# Substitutions in a two-helix minibinder against a tetratricopeptide repeat protein

The target is a tetratrico peptide repeat group 5 domain-containing protein from Bacillaceae; the chain shown may be one domain of it. Repeats of this family stack pairs of helices and commonly serve as docking surfaces for other proteins.

Target sequence: MLDKAKHLLQENQFEKALTILVKLVEASPSHAETNFYCAVSHDAIGMEREAIPYYENALSNDINGELREKTFVQLGSSYRCIGHYENAKTTLEKGAEEFPENSAIKAFLALTLHNLNQDENALTMLLNLLFTSSSDPWISKYKPALEFYSANLEKTW

The starting design is a 71-residue minibinder, with two helices joined by a loop.

Starting design: SEVERLLREAQRRKRELKEAADRLFAFLEEVERGFSAELSDSDPEFARDLDEIGEAAERFFAALQDWIEAQ

Structure prediction before any mutation:
């Protein structure tokens, strides 16, 4: 049944997948993977607030590996979508600590910091992400300017 | 006066930097809205979205470079 629900999600049949996944979570409330996909199905139909407890259950039941990475990203995004920016920040900070190579976690953490009016920190994080993720020569040209900007953020802003 | 001219130029460049930063964050919000929750490990959509962030960042760095040169 879980594999059927995952297949339905891949085919964008979100409501059918949600119906199955809600029943699967009721049958096995502590099964981390089922909680994750149940959360995903709620997000897919615009029910971000309802998705959050399922993402939290996935984390508290030790979802691991790539699905744990995705859980941090999606939970952070769902919190941000409903305006719970401090919760999004806490979630994404933990995700960035556990998965320092995940660019999506860092990008959405920067966006969350912007929502919290921490634009200096948000910009520093986003720009550093672009420098470490890009092989484009033009980005390397601006590295001295970024270093100056980072040291003088309050003077600039 | 010369002092007044320099102050107006500094304020103009600060406003330009803020406007560029606002565009960069608005673009990142668009990336988040388009971000797929599908389970592909090598999602080409996300990689393309990072490239579009790079274009917005280029505009921000151009404004920052202009500000540095005015110092």
């Amino acid at each position: 049944m879980l594999d059927k629900a995952k297949h339905l999600l891949q085919e964008n049949q979100f409501e059918k997948a949600l119906t199955i996944l809600v029943k699967l979570v009721e049958a096995s409330p502590s099964h981390a993977e089922t909680n994750f996909y149940c959360a995903v199905s709620h997000d897919a139909i615009g029910m971000e607030r309802e998705a959050i407890p399922y993402y939290e259950n996935a984390l508290s039941n030790d979802i691991n590996g790539e699905l744990r990475e995705k859980t941090f990203v999606q939970l952070g995004s769902s919190y941000r979508c409903i305006g719970h920016y401090e919760n999004a920040k806490t979630t994404l900070e933990k995700g960035a600590e556990e998965f320092p190579e995940n660019s999506a976690i860092k990008a959405f953490l920067a966006l969350t910091l912007h929502n919290l009016n921490q634009d200096e920190n948000a910009l520093t994080m986003l720009l550093n992400l672009l420098f470490t993720s890009s092989s484009d020569p033009w980005i390397s040209k601006y590295k001295p300017a970024l270093e100056f900007y980072s040291a003088n953020l309050e003077k600039t802003w | 006066s010369e002092v007044e001219r320099l102050l107006r130029e500094a304020q103009r460049r600060k406003r330009e930097l803020k406007e560029a930063a606002d565009r960069l964050f608005a673009f990142l919000e668009e990336v988040e809205r388009g971000f797929s929750a599908e389970l592909s490990d090598s999602d080409p959509e996300f990689a393309r979205d990072l490239d579009e962030i790079g274009e917005a960042a280029e505009r921000f760095f151009a404004a920052l470079q202009d500000w540095i040169e005015a110092q």

Structures and binding outcomes alike are a prediction model's reasonable estimates; none was measured.

In the modelled complex, binder helix 1 placed K14 and K18 against target W157, F25 against H114, A122 and L123, and L28 against A107, L111 and L126. Binder E29 and E32 formed salt bridges with target R80. In the loop, binder F35 met V73, A104 and F108, while D41 paired with K70 but lay near the like-charged E66. On helix 2, binder F46 met S103 and A104, and F60, F61, L64 and I68 covered a largely greasy surface that included L127, A145, L146, F148 and Y149. Each variant below was built on the template, meaning the best design so far.

## 1. E29K, F46L, F60A

This variant changed three binder residues. E29, on helix 1, formed a salt bridge with target R80 and touched L111. On helix 2, F46 lay against S103 and A104, and F60 against L123, L127 and Y149.

Per the model, the combination appeared to compromise binding, and the template was kept. No reliable placement of the new side chains was obtained. E29K would set a positive charge near R80, a likely penalty, but the three effects cannot be separated.

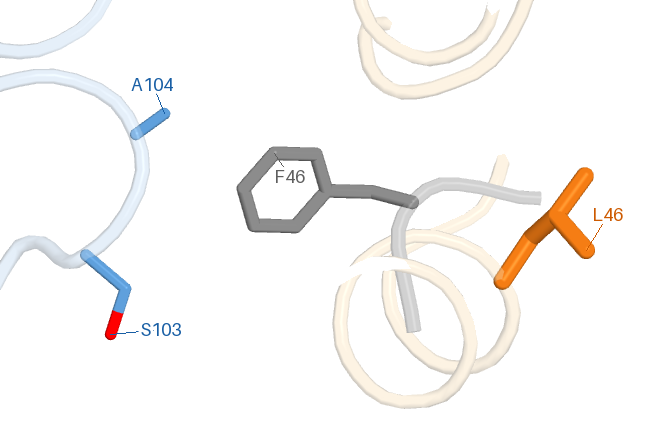
Close-up of F46L laid onto the earlier design's pose, with the old side chain in gray, the new one in orange and target residues S103 and A104 in blue. Each close-up shows one of several predicted models, with close polar atoms joined by dashes; the discussion ignores those that don't recur across predictions.

## 2. F25L, D41H, G54M

Binder F25, midway along helix 1, touched target H114, A122 and L123. D41, in the loop, formed a salt bridge with K70 while sitting close to E66. G54, on helix 2, made only marginal contact with L130 and W138.

With F25L, D41H and G54M together, predicted binding came out weaker than for the template, which stayed in place. The variant's contacts could not be modelled with confidence. Leucine offers less surface than phenylalanine, which may have mattered at position 25, but the blame cannot be assigned from this variant.

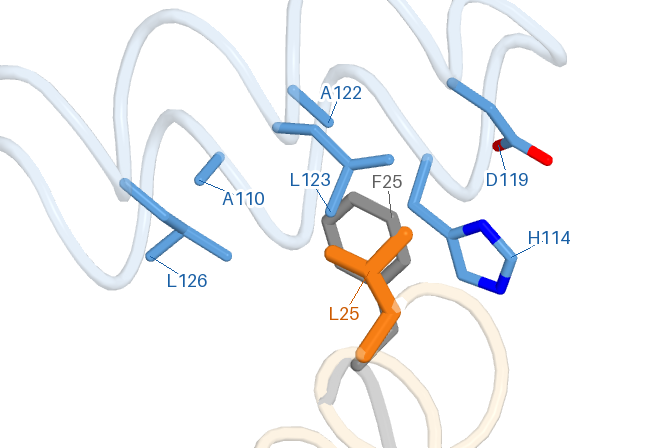
Close-up of F25L with target residues A110, H114, D119, A122, L123 and L126.

## 3. A21K, L24R, F60R

All three substitutions introduced positive charge. On binder helix 1, A21 lay against target L123 and W157, and L24 against L126. On helix 2, F60 touched L123, L127 and Y149.

Binding-wise, the triple variant was predicted to be impaired, and the template did not change. The model gave no dependable view of the new contacts. Charged side chains probably suit this mostly hydrophobic surface poorly, although the contribution of each remains unknown.

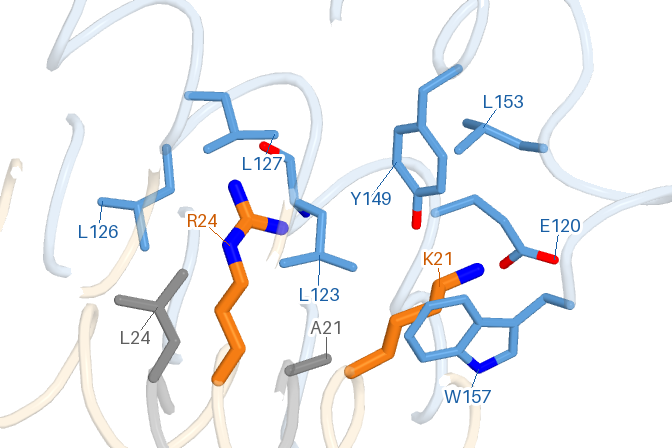
Close-up of L24R and A21K laid onto the earlier design's pose, with target residues E120, L123, L126, L127, Y149, L153 and W157.

## 4. F25P

This single substitution returned to binder F25 on helix 1, whose ring rested on target H114, A122 and L123.

Applied to this binder, F25P was predicted to be detrimental to binding the target, so F25 was retained. The new contacts could not be resolved. Proline is smaller, lacks the aromatic ring and tends to disrupt a helix, any of which could account for the loss.

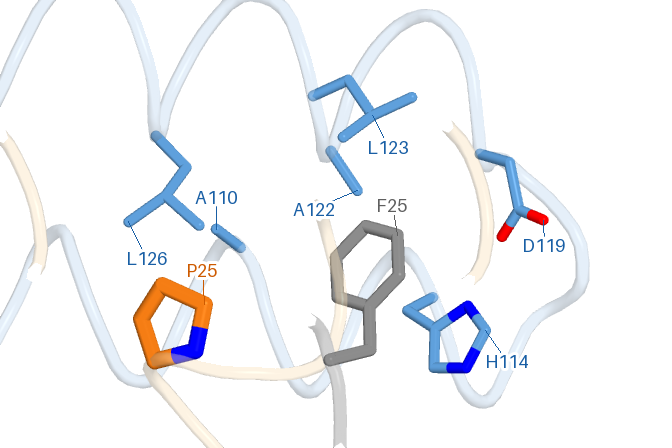
Close-up of F25P laid onto the earlier design's pose, with target residues A110, H114, D119, A122, L123 and L126.

## 5. F35L

Binder F35 sits in the loop between the helices, where it touched target V73, A104 and F108. F35L kept a hydrophobic side chain but removed the aromatic ring.

The substitution seemed to hurt binding in the prediction, and the template retained phenylalanine. The variant's own contacts were too uncertain to describe. Since both residues are hydrophobic, the likelier difference is the size and aromatic character of phenylalanine.

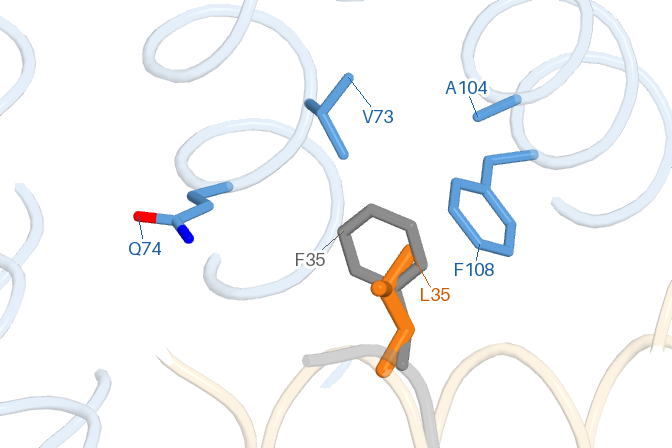
Close-up of F35L with target residues V73, Q74, A104 and F108.

## 6. F25K

Here the phenylalanine on binder helix 1, in contact with target H114, A122 and L123, was exchanged for a long, positively charged lysine.

F25K probably impairs binding, according to the model, and it was not carried forward. No trustworthy set of new contacts was available. A charged side chain is a poor match for the nonpolar part of this site, and lysine also lacks the ring.

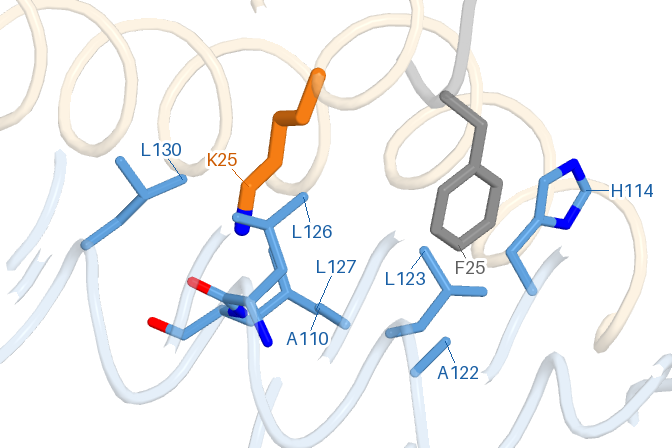
Close-up of F25K laid onto the earlier design's pose, with target residues A110, H114, A122, L123, L126, L127 and L130.

## 7. E32Q, S36W, L64Q

Binder E32, near the end of helix 1, formed a salt bridge with target R80 and a hydrogen bond with S77, and also touched F108 and L111. S36, in the loop, had only slight contact with Q74. L64, on helix 2, lay against A145 and Y149.

Per the model, this combination appeared to compromise binding, leaving the template as it was. The new side chains could not be placed reliably. E32Q removes the charge that paired with R80, and L64Q puts a polar group on a greasy patch; either may have contributed, and S36W cannot be judged separately.

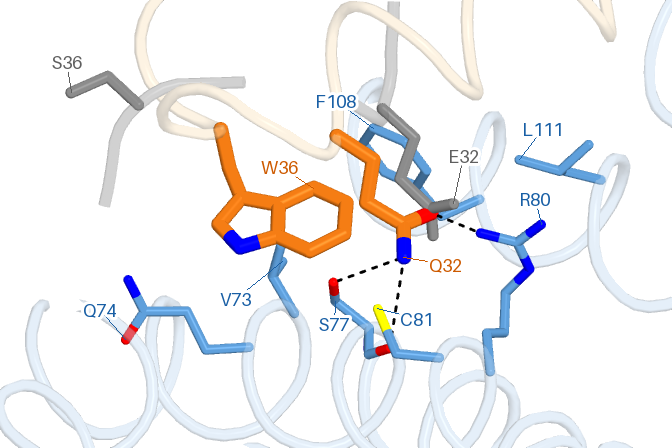
Close-up of E32Q and S36W with target residues V73, Q74, S77, R80, C81, F108 and L111.

## 8. I53V, G54R, E58K

These substitutions lie close together on binder helix 2. I53 rested on target L130, G54 only grazed L130 and W138, and E58 lay against W138.

With all three in place, predicted binding came out stronger than for the template, so V53, R54 and K58 were carried forward together. V53 still met L130 and K58 still met W138. R54 hydrogen-bonded to the backbones of L130 and S133 and to the S133 side chain, and lay against L130, S134 and W138. Elsewhere, binder A37 reached Q74 and W67 reached K155. Arginine's added contacts offer a plausible reason, but this variant does not isolate them.

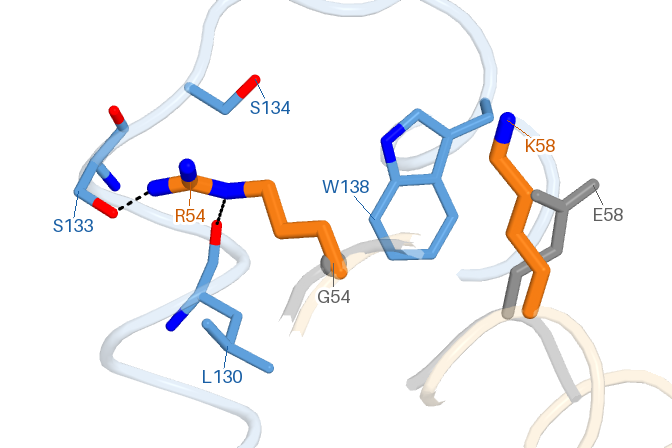
Close-up of G54R and E58K with target residues L130, S133, S134 and W138.

## 9. F25L

F25L was now tested alone, on the new template. There, binder F25 touched target L111, H114, A122, L123 and L126.

Binding-wise, the F25L variant was predicted to be severely impaired, and phenylalanine stayed. The model could not settle the leucine's contacts. Hydrophobicity alone therefore seems insufficient at this position; the larger aromatic side chain probably fills the site better.

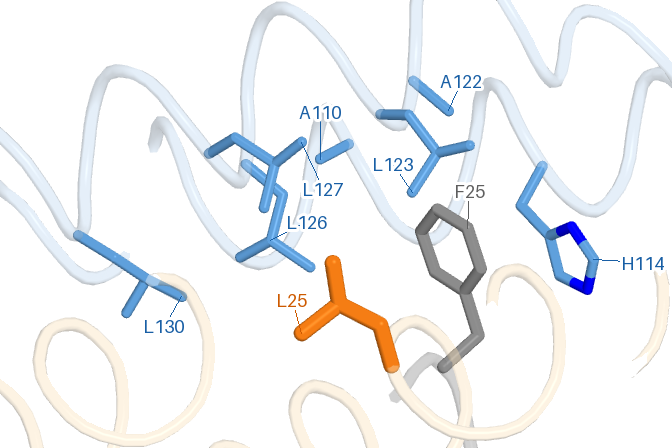
Close-up of F25L laid onto the earlier design's pose, with target residues A110, H114, A122, L123, L126, L127 and L130.

## 10. R54K

Binder R54, on helix 2, supplied the hydrogen bonds to L130 and S133 described above, along with contacts to S134 and W138. R54K preserved the positive charge.

Applied to this binder, R54K was predicted to be detrimental to binding the target, and arginine was kept. K54 retained only slight contact with W138, and the binder's A21 and A37 lost their contacts with W157 and Q74. Charge alone does not appear to be enough here; arginine's larger hydrogen-bonding group is the probable advantage.

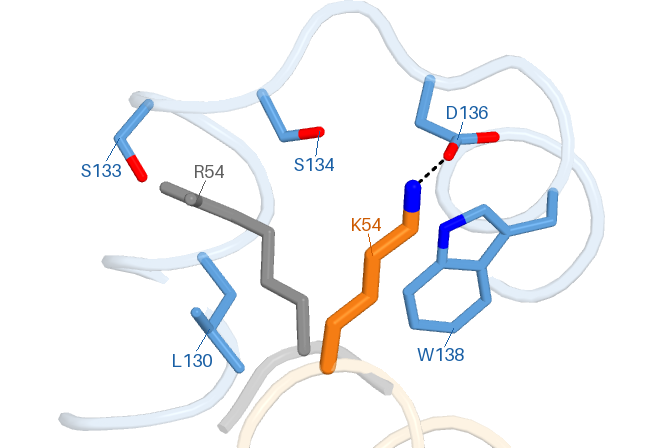
Close-up of R54K with target residues L130, S133, S134, D136 and W138.

## 11. K14Y

Binder K14, on helix 1, lay against target W157 and hydrogen-bonded to its backbone. K14Y replaced the charged chain with an aromatic one.

The substitution seemed to help binding greatly in the prediction, and Y14 joined the template. Y14 touched both L123 and W157, and the whole pose shifted. Binder Q11 gained W157, L17 gained L123 and F25 gained A110, while A21 lost L123 and W157. Binder D22 also moved away from the like-charged D119. Tyrosine's aromatic surface probably suits L123 and W157, though the shift may account for part of the gain.

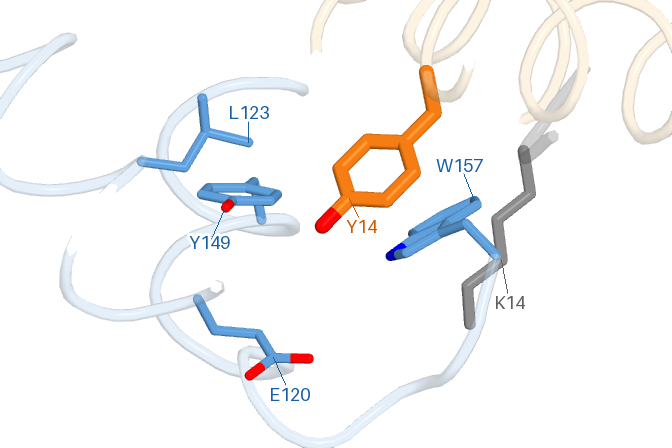
Close-up of K14Y with the old binder laid onto the new pose, showing target residues E120, L123, Y149 and W157.

## 12. L39N

Binder L39, in the loop, rested on target A104 and F108. L39N exchanged this hydrophobic side chain for a polar one.

L39N probably impairs binding, according to the model, and L39 was retained. N39 held no lasting contact with the target. Binder F35 also lost target F14 and A44, and F46 lost A104. The polar asparagine likely could not replace leucine's hydrophobic contact.

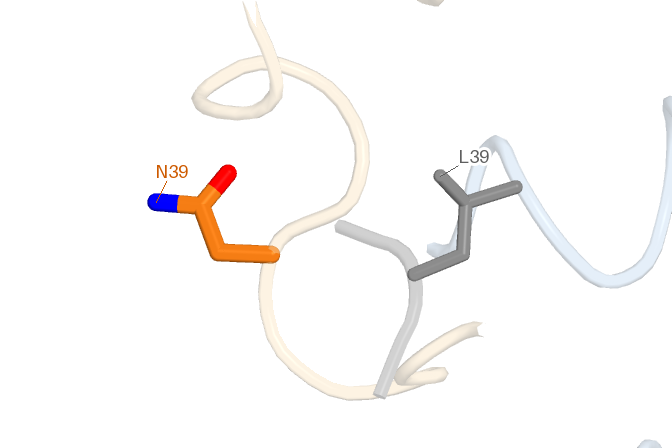
Close-up of L39N with the old binder laid onto the new pose, where no target residue is close enough to be drawn.

## 13. L7R

Binder L7, early in helix 1, touched target W157. L7R substituted a long, positively charged side chain.

Per the model, L7R appeared to be neutral for binding, and the template kept leucine. R7 still lay against W157 and its side chain hydrogen-bonded to that residue's backbone, while binder W67 also reached W157. The added polar contact may have offset the loss of a hydrophobic residue.

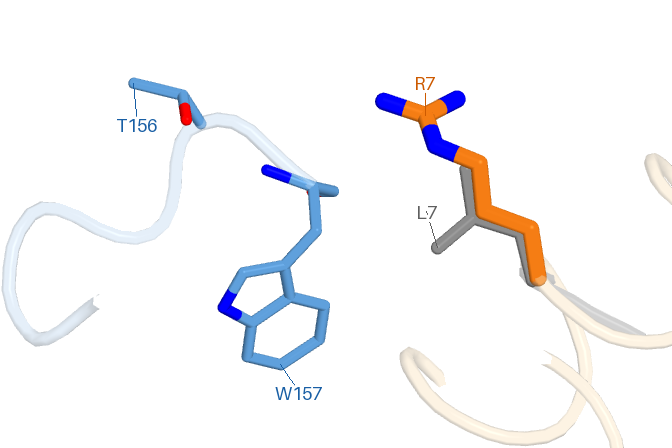
Close-up of L7R with target residues T156 and W157.

## 14. F25S

In the current template, binder F25 touched target A110, L111, H114 and L126. F25S put a small polar residue in its place.

With F25S, predicted binding came out far weaker than for the template, which was left unchanged. S25 kept only a faint contact with L111. Serine is probably both too small and too polar to cover this surface.

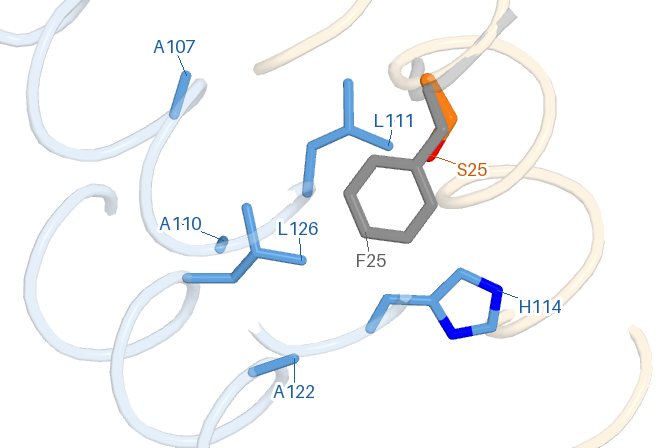
Close-up of F25S with target residues A107, A110, L111, H114, A122 and L126.

## 15. L28Y, E32Y, F35Y

This variant placed three tyrosines in the binder. L28, on helix 1, touched target A107, F108 and L111. E32 formed a salt bridge with R80, hydrogen-bonded to S77 and lay against F108. F35, in the loop, met F14 and A44.

Binding-wise, the triple variant was predicted to be severely impaired, and none of the tyrosines was adopted. Y28 kept only L111, Y32 had slight contact with S77 and R80, and Y35 had slight contact with D43 and A44. Binder E38 lost its salt bridge with K70, and F46 lost S103 and A104. New contacts from binder F25, E29 and V53 evidently did not compensate. Loss of the negative charge facing R80 may have contributed, but no single substitution can be blamed.

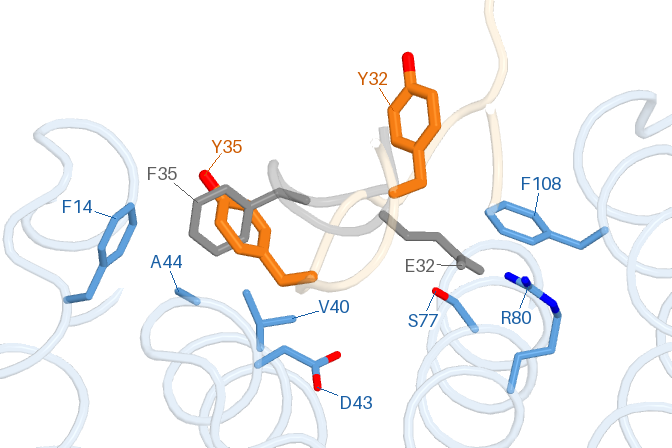
Close-up of E32Y and F35Y with target residues F14, V40, D43, A44, S77, R80 and F108.

## 16. V31F

Binder V31, late in helix 1, made only slight contact with target F108. V31F enlarged the side chain and added an aromatic ring.

Applied to this binder, V31F was predicted to be neutral for binding the target, and valine remained in the template. F31 also made only slight contact with F108, while binder F35 exchanged target F14 for D43. The extra bulk seems to have found little to touch.

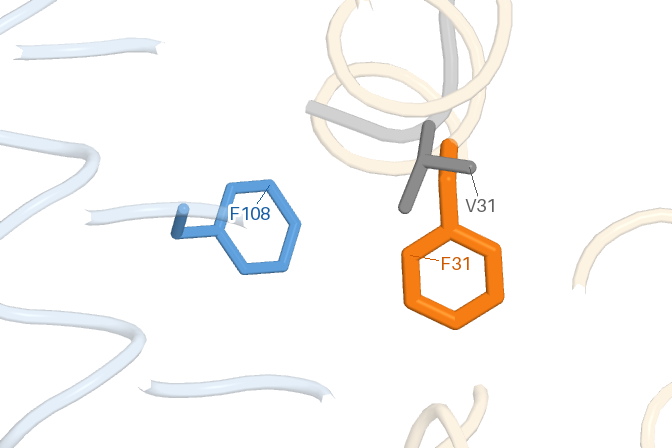
Close-up of V31F with target residue F108.

## 17. L64F

Binder L64, on helix 2, lay against target A145, F148 and W157. L64F introduced a larger hydrophobic side chain.

The substitution seemed to hurt binding in the prediction, so leucine was kept. F64 met F148, Y149 and W157 but no longer A145. Binder Q65 lost its hydrogen bond to the K141 backbone, and F35 exchanged F14 and A44 for Q74, although F61 gained Y142. Phenylalanine may be too bulky here, but the mixed contact changes do not settle the matter.

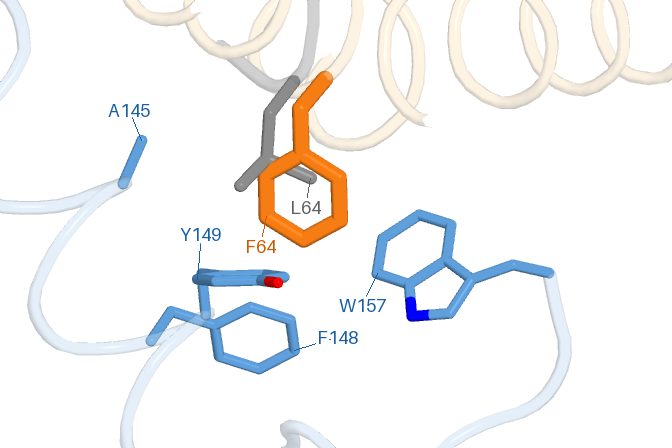
Close-up of L64F with target residues A145, F148, Y149 and W157.

## 18. S36P

Binder S36, in the loop, had no lasting contact with the target in the current template. S36P replaced its small polar side chain with a nonpolar ring.

S36P probably improves binding, according to the model, and P36 was carried forward. It lay against target V73, Q74 and F108. Binder A37 also gained V73, and K18 formed a salt bridge with D119. Proline's nonpolar surface probably suits V73 and F108 better than serine's hydroxyl.

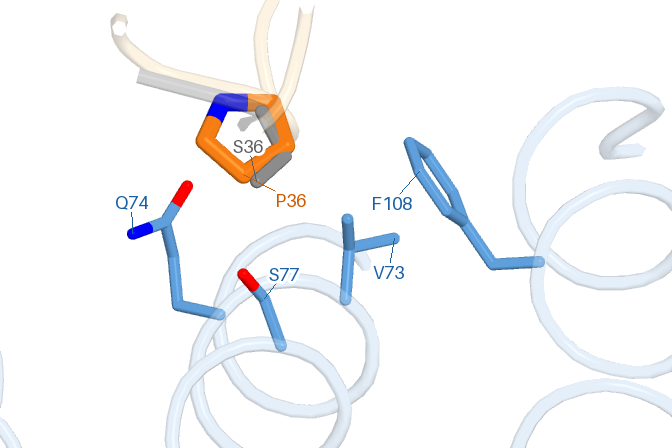
Close-up of S36P with target residues V73, Q74, S77 and F108.

## Final design

The last variant was the overall best, combining K14Y, S36P, I53V, G54R and E58K. Its predicted binding was far stronger than that of the starting design, and its interface was modelled with confidence.

Final design: SEVERLLREAQRRYRELKEAADRLFAFLEEVERGFPAELSDSDPEFARDLDEVREAAKRFFAALQDWIEAQ

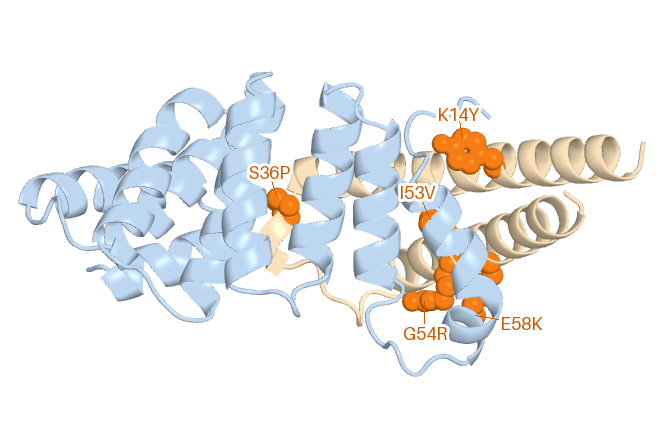
The whole final complex, with the target in pale blue, the binder in pale orange and the side chains that differ from the start as orange spheres.

## What this target wants from a binder

The predictions favor a largely hydrophobic two-helix face with a few well-placed polar groups. Position 25 gives the clearest lesson: proline, lysine, serine and leucine were each predicted to be worse on their own, so it appears to need phenylalanine for the surface around L111, H114 and L126. In the loop, the predictions favor phenylalanine over leucine at 35, leucine over asparagine at 39, and proline over serine at 36.

Near target W157, tyrosine was strongly preferred to lysine at position 14. Leucine at 64 was favored over the larger phenylalanine, so more bulk is not always better. Arginine at 54 was favored over lysine. Its advantage over glycine was seen only alongside I53V and E58K, and in the final model it mainly lay against L130 and F131 instead of keeping its earlier hydrogen bonds.

Other lessons are less certain because the edits came together. Keeping glutamate at 32 opposite R80, and phenylalanine at 46 and 60, is consistent with the results, as is avoiding positive charge at 21, 24, 29 and 60. Positions 7 and 31 each tolerated the one substitution tried, making them possible places to adjust other properties. Overall, the predictions favor aromatic or aliphatic side chains over the greasy patches, charge where it meets an opposite partner, and caution with polar replacements at buried contacts.